The target was DNA-directed RNA polymerase subunit omega from Clostridia: MKQPSLDELEKRAGSKYALAVLAAKRARMLTESQFAAQYPKGTKPVTIALMEIAAGKIKYEWGKKKA

Starting antibody Fv, numbered sequentially along each chain: VH: EVQLVQSGAEVKKPGESLKISCKGSGYIFTYHPIGWVRQMPGKGLEWMGIINPLYSAIRYSPSFQGQVTISADKSITTAYLQWSSLKASDTAMYYCARLHNPFFEDHRMLWGQGTLVTVSS VL: DIVMTQTPLSSPVTLGQPASISCRSSQSVALFDGTNLLSWLQQRPGQPPRLLIYEASNRDSGVPDRFSGSGAGTDFTLKISRVEAEDVGVYYCMQILRLPETFGGGTKVEIK

Here is the predicted structure of the unmutated complex.
Amino acid sequence: MKQPSLDELEKRAGSKYALAVLAAKRARMLTESQFAAQYPKGTKPVTIALMEIAAGKIKYEWGKKKA
Amino acid sequence: EVQLVQSGAEVKKPGESLKISCKGSGYIFTYHPIGWVRQMPGKGLEWMGIINPLYSAIRYSPSFQGQVTISADKSITTAYLQWSSLKASDTAMYYCARLHNPFFEDHRMLWGQGTLVTVSS
Amino acid sequence: DIVMTQTPLSSPVTLGQPASISCRSSQSVALFDGTNLLSWLQQRPGQPPRLLIYEASNRDSGVPDRFSGSGAGTDFTLKISRVEAEDVGVYYCMQILRLPETFGGGTKVEIK
Repeated sequence: MKQPSLDELEKRAGSKYALAVLAAKRARMLTESQFAAQYPKGTKPVTIALMEIAAGKIKYEWGKKKA
Repeated sequence: EVQLVQSGAEVKKPGESLKISCKGSGYIFTYHPIGWVRQMPGKGLEWMGIINPLYSAIRYSPSFQGQVTISADKSITTAYLQWSSLKASDTAMYYCARLHNPFFEDHRMLWGQGTLVTVSS
Repeated sequence: DIVMTQTPLSSPVTLGQPASISCRSSQSVALFDGTNLLSWLQQRPGQPPRLLIYEASNRDSGVPDRFSGSGAGTDFTLKISRVEAEDVGVYYCMQILRLPETFGGGTKVEIK
């Protein structure tokens, strides 16, 4: 499974810093749940997270307070 | 309108094959896995398995592994549940469902209307 | 497998009175950030399941505010503040944290 381009990812996330935070959080959620099983075996959680971000699937609420 | 529409009811004899369908519309089909759920007469809900139609990545619940085949045709936004040889014990209502995902913008769970399968000799 | 245990099995209620349904899981259904991957479904007689509550406490679009969900980790509750005739049916809890996804055994709500 090919990794998306940095330009595409940065556009979706809004900055390189926001991209790193979002990808790390999603990769941890994938590792700790069954959602990684919906992807081909052997795909790294961080690669899955980057693909989801590039596709615009992931909620992002940067700049808003969260509980 | 975002929906899952299933094929019509089936009446079959033991030993016959069957393939039932679930068509998704109003959303990007390849973005969301589709699962299948069995409900035997008068009983609760049982998860059968799930497919990610983008990759044809399939996971079965252990009790259904080897008993059914799950597949999808992304070109017509349709998932399938298939038996090679039906048994009387396969008589049930079968639902397809799109799971809730808390991390997705389009996160909503959807249910198909159900397909009644009756297998009798 | 995560076992989901619902109580009661049957809840006959008088119209306009409250109902409360419990769901307990054999393991936590929470992610590391506290998100509970627990849903409540309604199945009216002869109908497919319908989503009521997701993430333990969020009502789905179009669900009346008399339905509320609460709980965390392993212990969850669905409440109907004032039962109406249209609320008759079977209610299920469902977890999606671990494969296989699992349902509670169901709670029948009926008017007495």

All structures and outcomes here came from computational prediction, with nothing measured in an assay.

In the first trial, as a result of light-chain I96Y, predicted affinity was neither gained nor lost. The swap put a larger, aromatic side chain into CDR-L3, but neither version could be placed reliably on the target, so there were no contacts to interpret. The starting design remained the parent sequence.

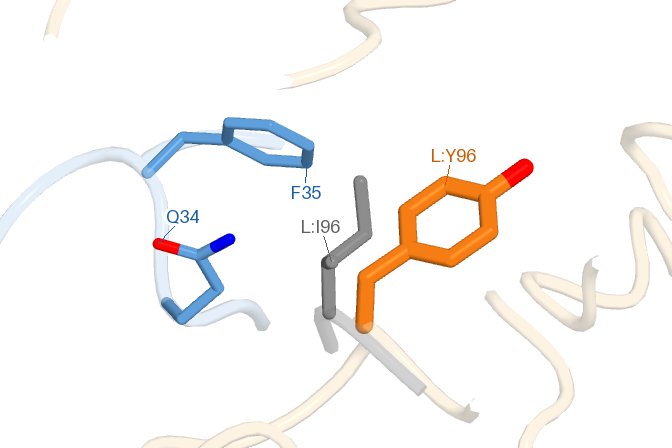
Light-chain I96Y near target Q34 and F35, with the old side chain gray, the new one orange and target residues blue. Each close-up shows one of several predicted models, with close polar atoms joined by dashes; the discussion ignores those that don't recur across predictions.

The predicted consequence of heavy-chain L99D was strengthened binding. With leucine at this CDR-H3 position the binding mode had been uncertain; with aspartate the Fv settled into place, although D99 itself only grazed target Q34. So slight a contact did not explain the gain, and an effect on loop shape was one possibility. D99 was carried forward.

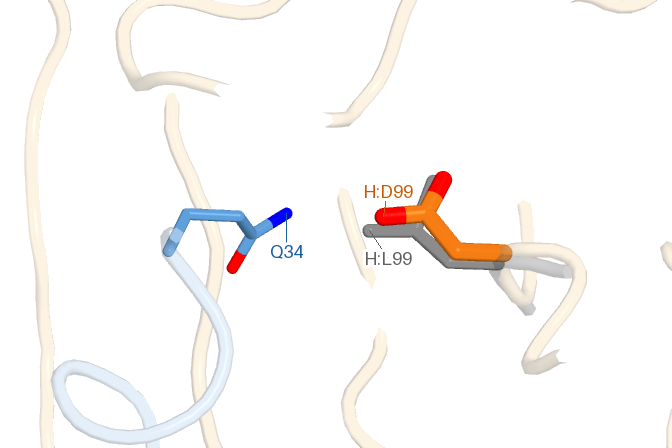
Heavy-chain L99D beside target Q34.

The effect of heavy-chain Y31H on modelled binding was positive. In CDR-H1, tyrosine had rested against target K57. Histidine kept that contact and added a hydrogen bond to K57 through its own backbone, while heavy-chain Y55 and P102 picked up target M1 and M29, respectively. The smaller ring may have let the loops seat more closely. H31 joined the parent sequence.

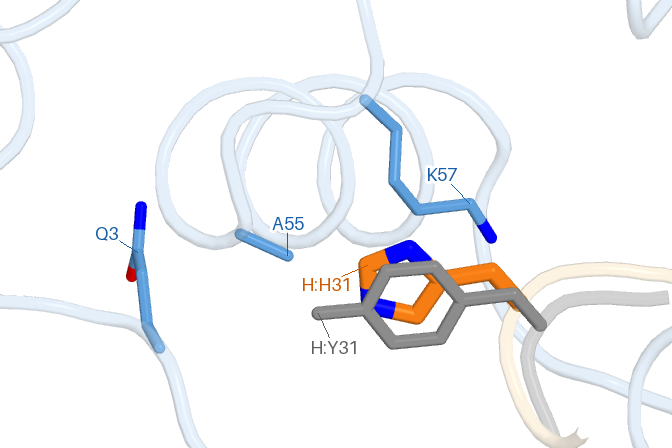
Heavy-chain Y31H with target Q3, A55 and K57.

When light-chain E101Y was made in this binder, predicted binding went down. The CDR-L3 glutamate had hydrogen-bonded to target Q34, whereas tyrosine only brushed target F35 and Q38. Heavy-chain D99 gained a hydrogen bond to target Q38, but heavy-chain H31 lost its bond to target K57, and heavy-chain P102 and F103 came away from target M29 and K25. The bulky ring probably disturbed the fit in this background, and E101 stayed.

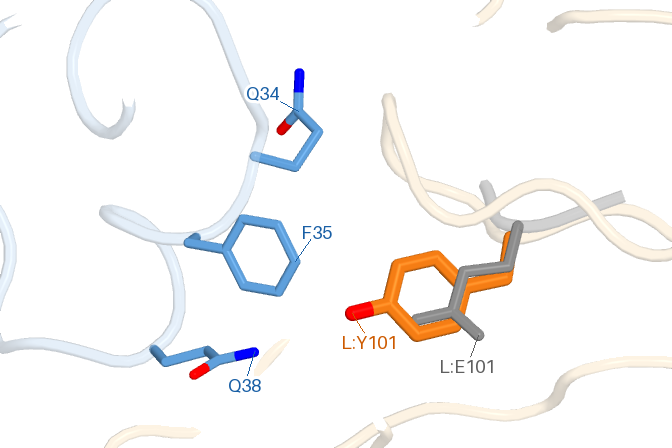
Light-chain E101Y with target Q34, F35 and Q38.

Heavy-chain N101L, compared with the parent sequence, produced about equivalent predicted binding. This CDR-H3 asparagine had lain against target F35, which leucine hardly reached. Backbone hydrogen bonds from heavy-chain H31 and P102 disappeared, but light-chain I96 gained contact with target F35, and heavy-chain F103 traded target K25 for W62. Gains and losses may have balanced, and the swap was not kept.

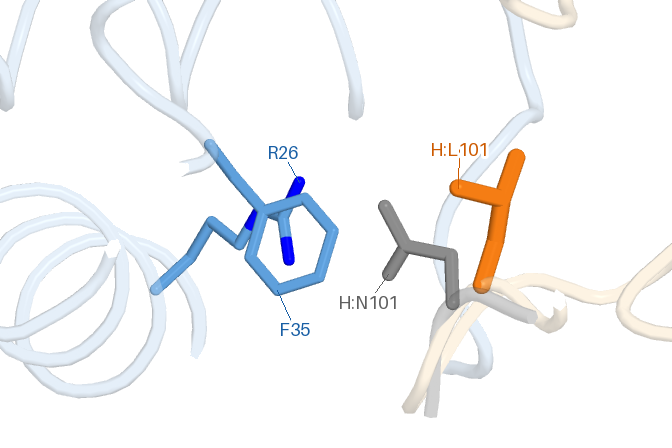
Heavy-chain N101L near target R26 and F35.

As a result of light-chain I96T/E101N, some predicted affinity was lost. Both CDR-L3 residues had hydrogen-bonded to target Q34, I96 through its backbone. Afterwards, threonine merely skimmed target F35 and asparagine had no consistent partner. Losing the hold on target Q34 was the likely cost, although the trial could not apportion it between the swaps. Both were dropped.

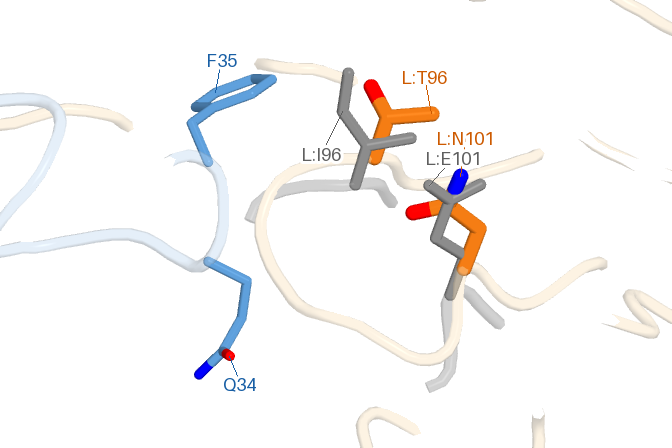
Light-chain I96T/E101N with target Q34 and F35.

The computed consequence of light-chain F32S was preserved binding. The CDR-L1 phenylalanine had spread across target K25, R28, M29 and E32, while serine made backbone and side-chain hydrogen bonds to E32. Elsewhere, the light chain gained some packing and CDR-H3 lost some. Polar bonding could apparently stand in for the broad aromatic contact, but the parent sequence kept F32.

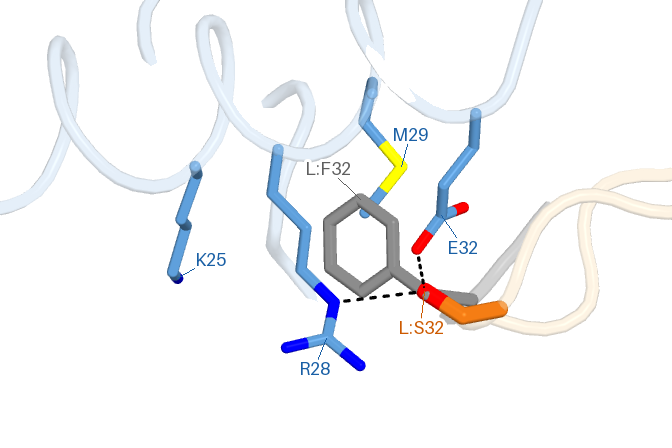
Light-chain F32S with target K25, R28, M29 and E32.

The effect of heavy-chain P33S/A57V on predicted binding was positive. In CDR-H1, proline had simply leaned on target Q38, whereas serine hydrogen-bonded to it. In CDR-H2, alanine had reached only target Y39, and the larger valine covered Q38, Y39 and P40. A polar partner for the glutamine and more nonpolar surface beside the two rings were both plausible benefits, though neither was tested alone.

Elsewhere, light-chain I96 replaced L37 against target F35. Heavy-chain H31 also lost its backbone bond to target K57, which suggested that this bond was dispensable. Both swaps were carried forward.

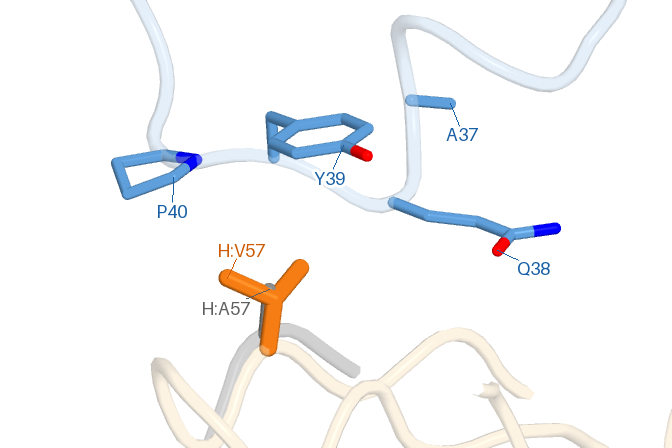
Heavy-chain A57V with target A37, Q38, Y39 and P40.

When heavy-chain L54E and light-chain F32N were made together, modelled binding went up. The CDR-H2 leucine had lacked a lasting contact, but glutamate formed a salt bridge with the positively charged target K57. Asparagine gave up the phenylalanine's contacts with target R28 and M29, stayed against E32, and hydrogen-bonded to it through both backbone and side chain. Each swap replaced a hydrophobic residue with a polar partner for a charged one, so either or both could have helped. Both entered the parent sequence.

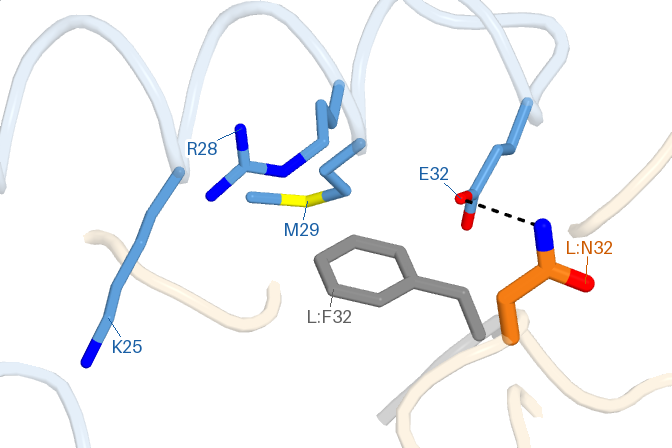
Light-chain F32N with target K25, R28, M29 and E32.

Heavy-chain E105S produced predicted binding comparable to that of the parent sequence. This CDR-H3 position paired with target K57 backbone to backbone, a bond that needs no particular side chain. Serine kept it, lay against target K59 and hydrogen-bonded to the K59 backbone, while heavy-chain F103 lost target M29. The added contacts brought no net advantage, so E105 remained.

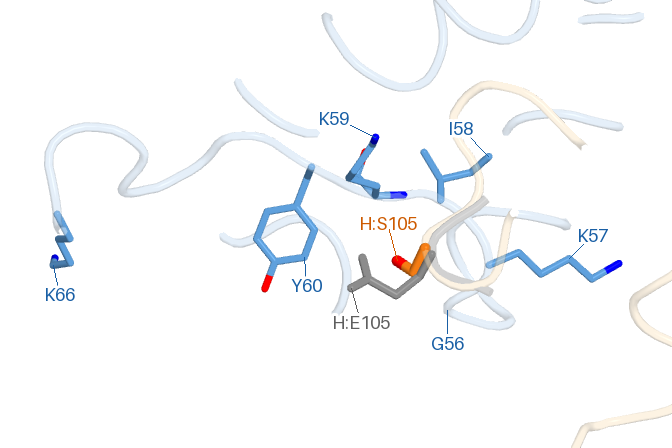
Heavy-chain E105S near target K57, I58 and K59.

As a result of heavy-chain I50N/F103S, computed affinity was neither gained nor lost. Position 50 in CDR-H2 stayed at the fringe, with isoleucine just reaching target Q38 and asparagine just reaching Q34 and Q38. Serine at 103 lost the ring's packing against target M29 and W62 but retained the backbone pairing with target K59, and light-chain L31 gained contact with target E32. The backbone at 103 seemed to matter more than the ring. Neither swap was retained.

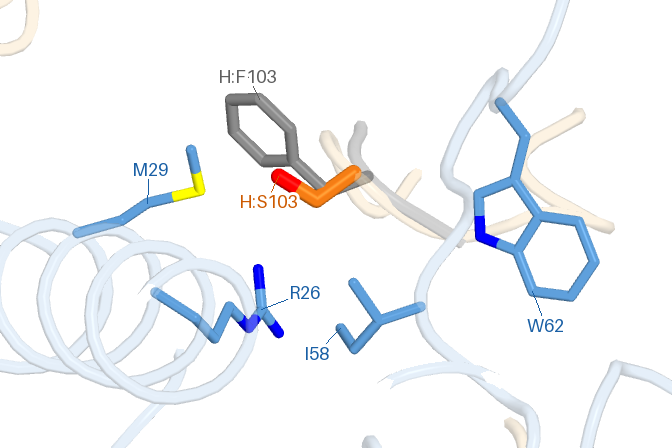
Heavy-chain F103S with target R26, M29, I58 and W62.

The predicted consequence of heavy-chain H31W with light-chain L31K was greatly weakened binding. Local contacts did little to explain it: tryptophan kept histidine's contact with target K57 and added A55, and lysine lay against target M29 as leucine had. Farther away, heavy-chain N101 lost both its hydrogen bond to target R26 and its packing against F35, although heavy-chain P102 gained a backbone bond to target K59. The added bulk or charge may have displaced CDR-H3, but neither swap could be blamed individually. Both were discarded.

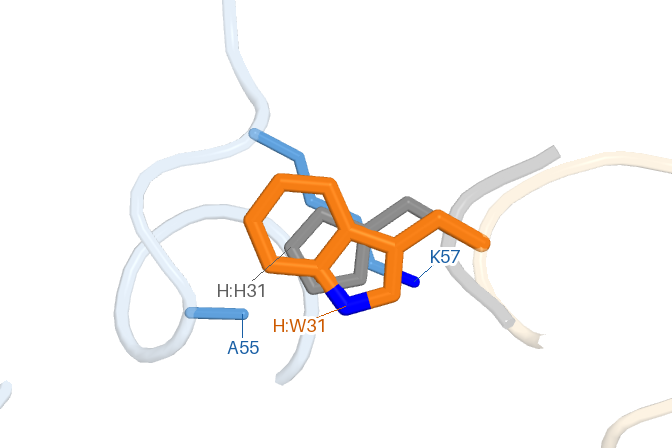
Heavy-chain H31W beside target A55 and K57.

The effect of heavy-chain E105K on predicted binding was neutral. Lysine preserved the backbone pairing with target K57 and added packing along target I58 and K59. Since glutamate, serine and lysine all performed similarly, side-chain charge appeared unimportant here, even beside two target lysines. The parent sequence was unchanged.

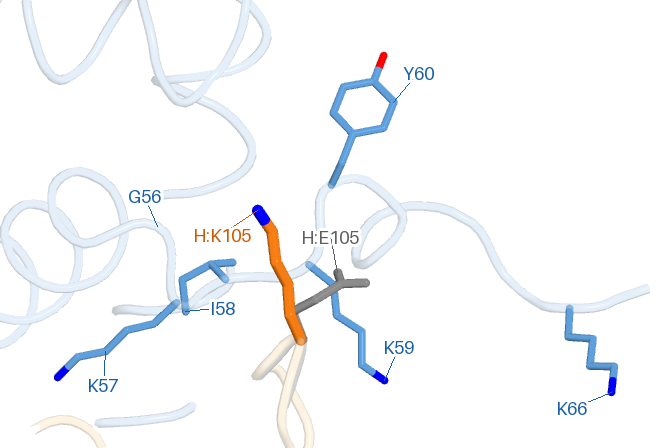
Heavy-chain E105K near target K57, I58 and K59.

When heavy-chain F103Y was made, computed binding stayed put. Tyrosine held on to target M29, exchanged W62 for R26, and kept the backbone bond with target K59. That bond had now survived with phenylalanine, serine and tyrosine, supporting the inference that it was this position's main contribution. F103 was left in place.

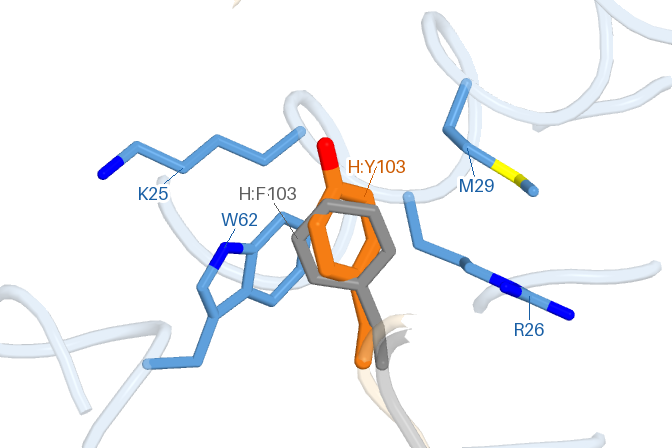
Heavy-chain F103Y with target K25, R26, M29 and W62.

Light-chain N32S/R98H, set against the parent sequence, produced equivalent modelled binding. Serine retained asparagine's hydrogen bonding to target E32 but not its packing. In CDR-L3, arginine had bonded to the backbone of target E32, whereas the shorter histidine made only glancing contact with target E32 and Q34. The remaining bonds from position 32 may have been enough to hold this region. Neither swap was adopted.

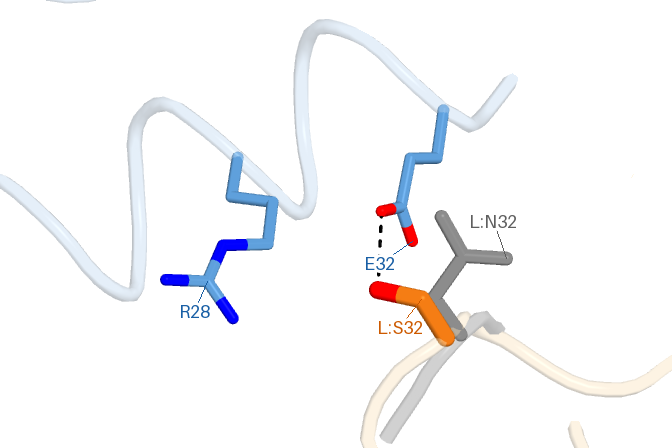
Light-chain N32S beside target R28 and E32.

As a result of light-chain N32S/E101Y, predicted affinity was neither gained nor lost. Serine again kept the hydrogen bonds to target E32 without the packing, and added one to R28. Tyrosine preserved glutamate's hydrogen bond to target Q34, lay against that residue and also bonded to Q38. Light-chain L31 gained target E32, while heavy-chain F103 lost target M29.

E101Y had been unfavorable in the fourth trial, where it failed to bond to target Q34. Keeping that bond may explain why it was tolerated here, but both the parent sequence and the accompanying swap differed. The pair was not carried forward.

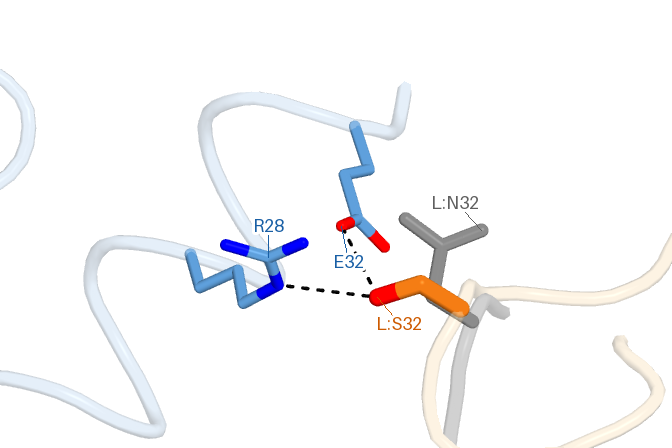
Light-chain N32S with target R28 and E32.

The modelled consequence of light-chain L37R was weakened binding. The CDR-L1 leucine had scarcely reached target F35, and the longer arginine pressed against it. Meanwhile, heavy-chain N101 and P102 both lost target F35, and N101 lost its hydrogen bond to target R26. New contacts from heavy-chain P102 to target K59 and from light-chain L31 to target E32 did not compensate. Arginine probably crowded CDR-H3 away from the ring, and L37 stayed.

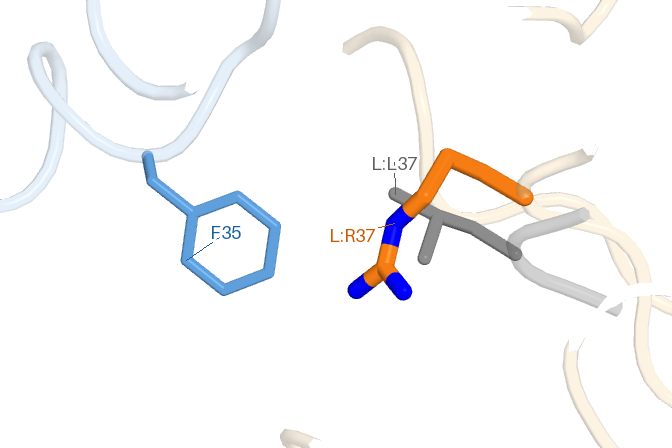
Light-chain L37R beside target F35.

The effect of light-chain R98H alone on predicted binding was neutral. Arginine's hydrogen bond to the backbone of target E32 again gave way to faint histidine contacts with target E32 and Q34. With no second swap to compensate, this suggested more directly that the bond contributed little. R98 was retained.

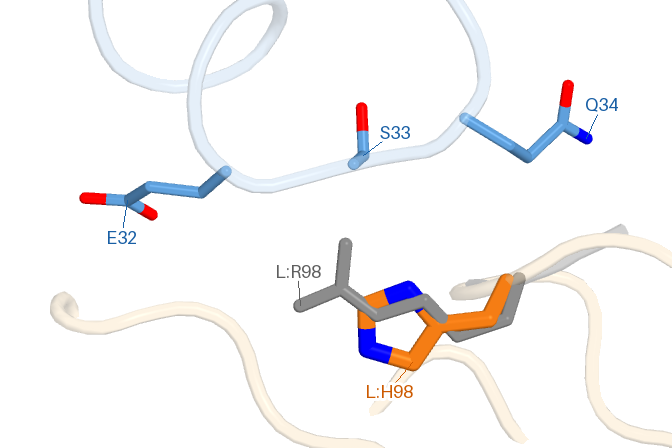
Light-chain R98H with target E32, S33 and Q34.

The best design overall carried heavy-chain Y31H/P33S/L54E/A57V/L99D and light-chain F32N. It was predicted to bind far better than the start, with moderate confidence in the modelled interface.

Its sequence was: VH: EVQLVQSGAEVKKPGESLKISCKGSGYIFTHHSIGWVRQMPGKGLEWMGIINPEYSVIRYSPSFQGQVTISADKSITTAYLQWSSLKASDTAMYYCARDHNPFFEDHRMLWGQGTLVTVSS VL: DIVMTQTPLSSPVTLGQPASISCRSSQSVALNDGTNLLSWLQQRPGQPPRLLIYEASNRDSGVPDRFSGSGAGTDFTLKISRVEAEDVGVYYCMQILRLPETFGGGTKVEIK

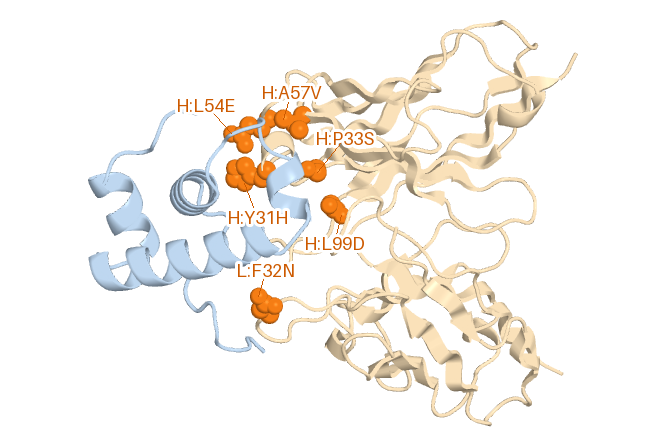
The whole final complex, with the target pale blue, the binder pale orange and side chains that differ from the start as orange spheres.

Taken together, the predictions favored aspartate over leucine at heavy-chain 99 and histidine over tyrosine at heavy-chain 31, each supported by a single swap. Paired swaps supported a small polar residue at heavy-chain 33 for target Q38, a compact hydrophobic one at heavy-chain 57 for target Y39 and P40, an acidic one at heavy-chain 54 for target K57, and a hydrogen-bond donor at light-chain 32 for target E32.

The favored models also held target Q34 through light-chain E101 and the backbones of light-chain I96 and L97. Heavy-chain N101 and P102 sat against target F35, with N101 bonding to target R26, although leucine had been tolerated at 101 in an earlier background. Heavy-chain 103 and 105 paired with target K59 and K57 through their backbones and accepted varied side chains.

The predictions argued against swaps that broke the light chain's hydrogen bonds to target Q34. They also disfavored the bulky or positively charged replacements that coincided with CDR-H3 losing contacts to target R26 and F35: light-chain L37R, and especially heavy-chain H31W combined with light-chain L31K.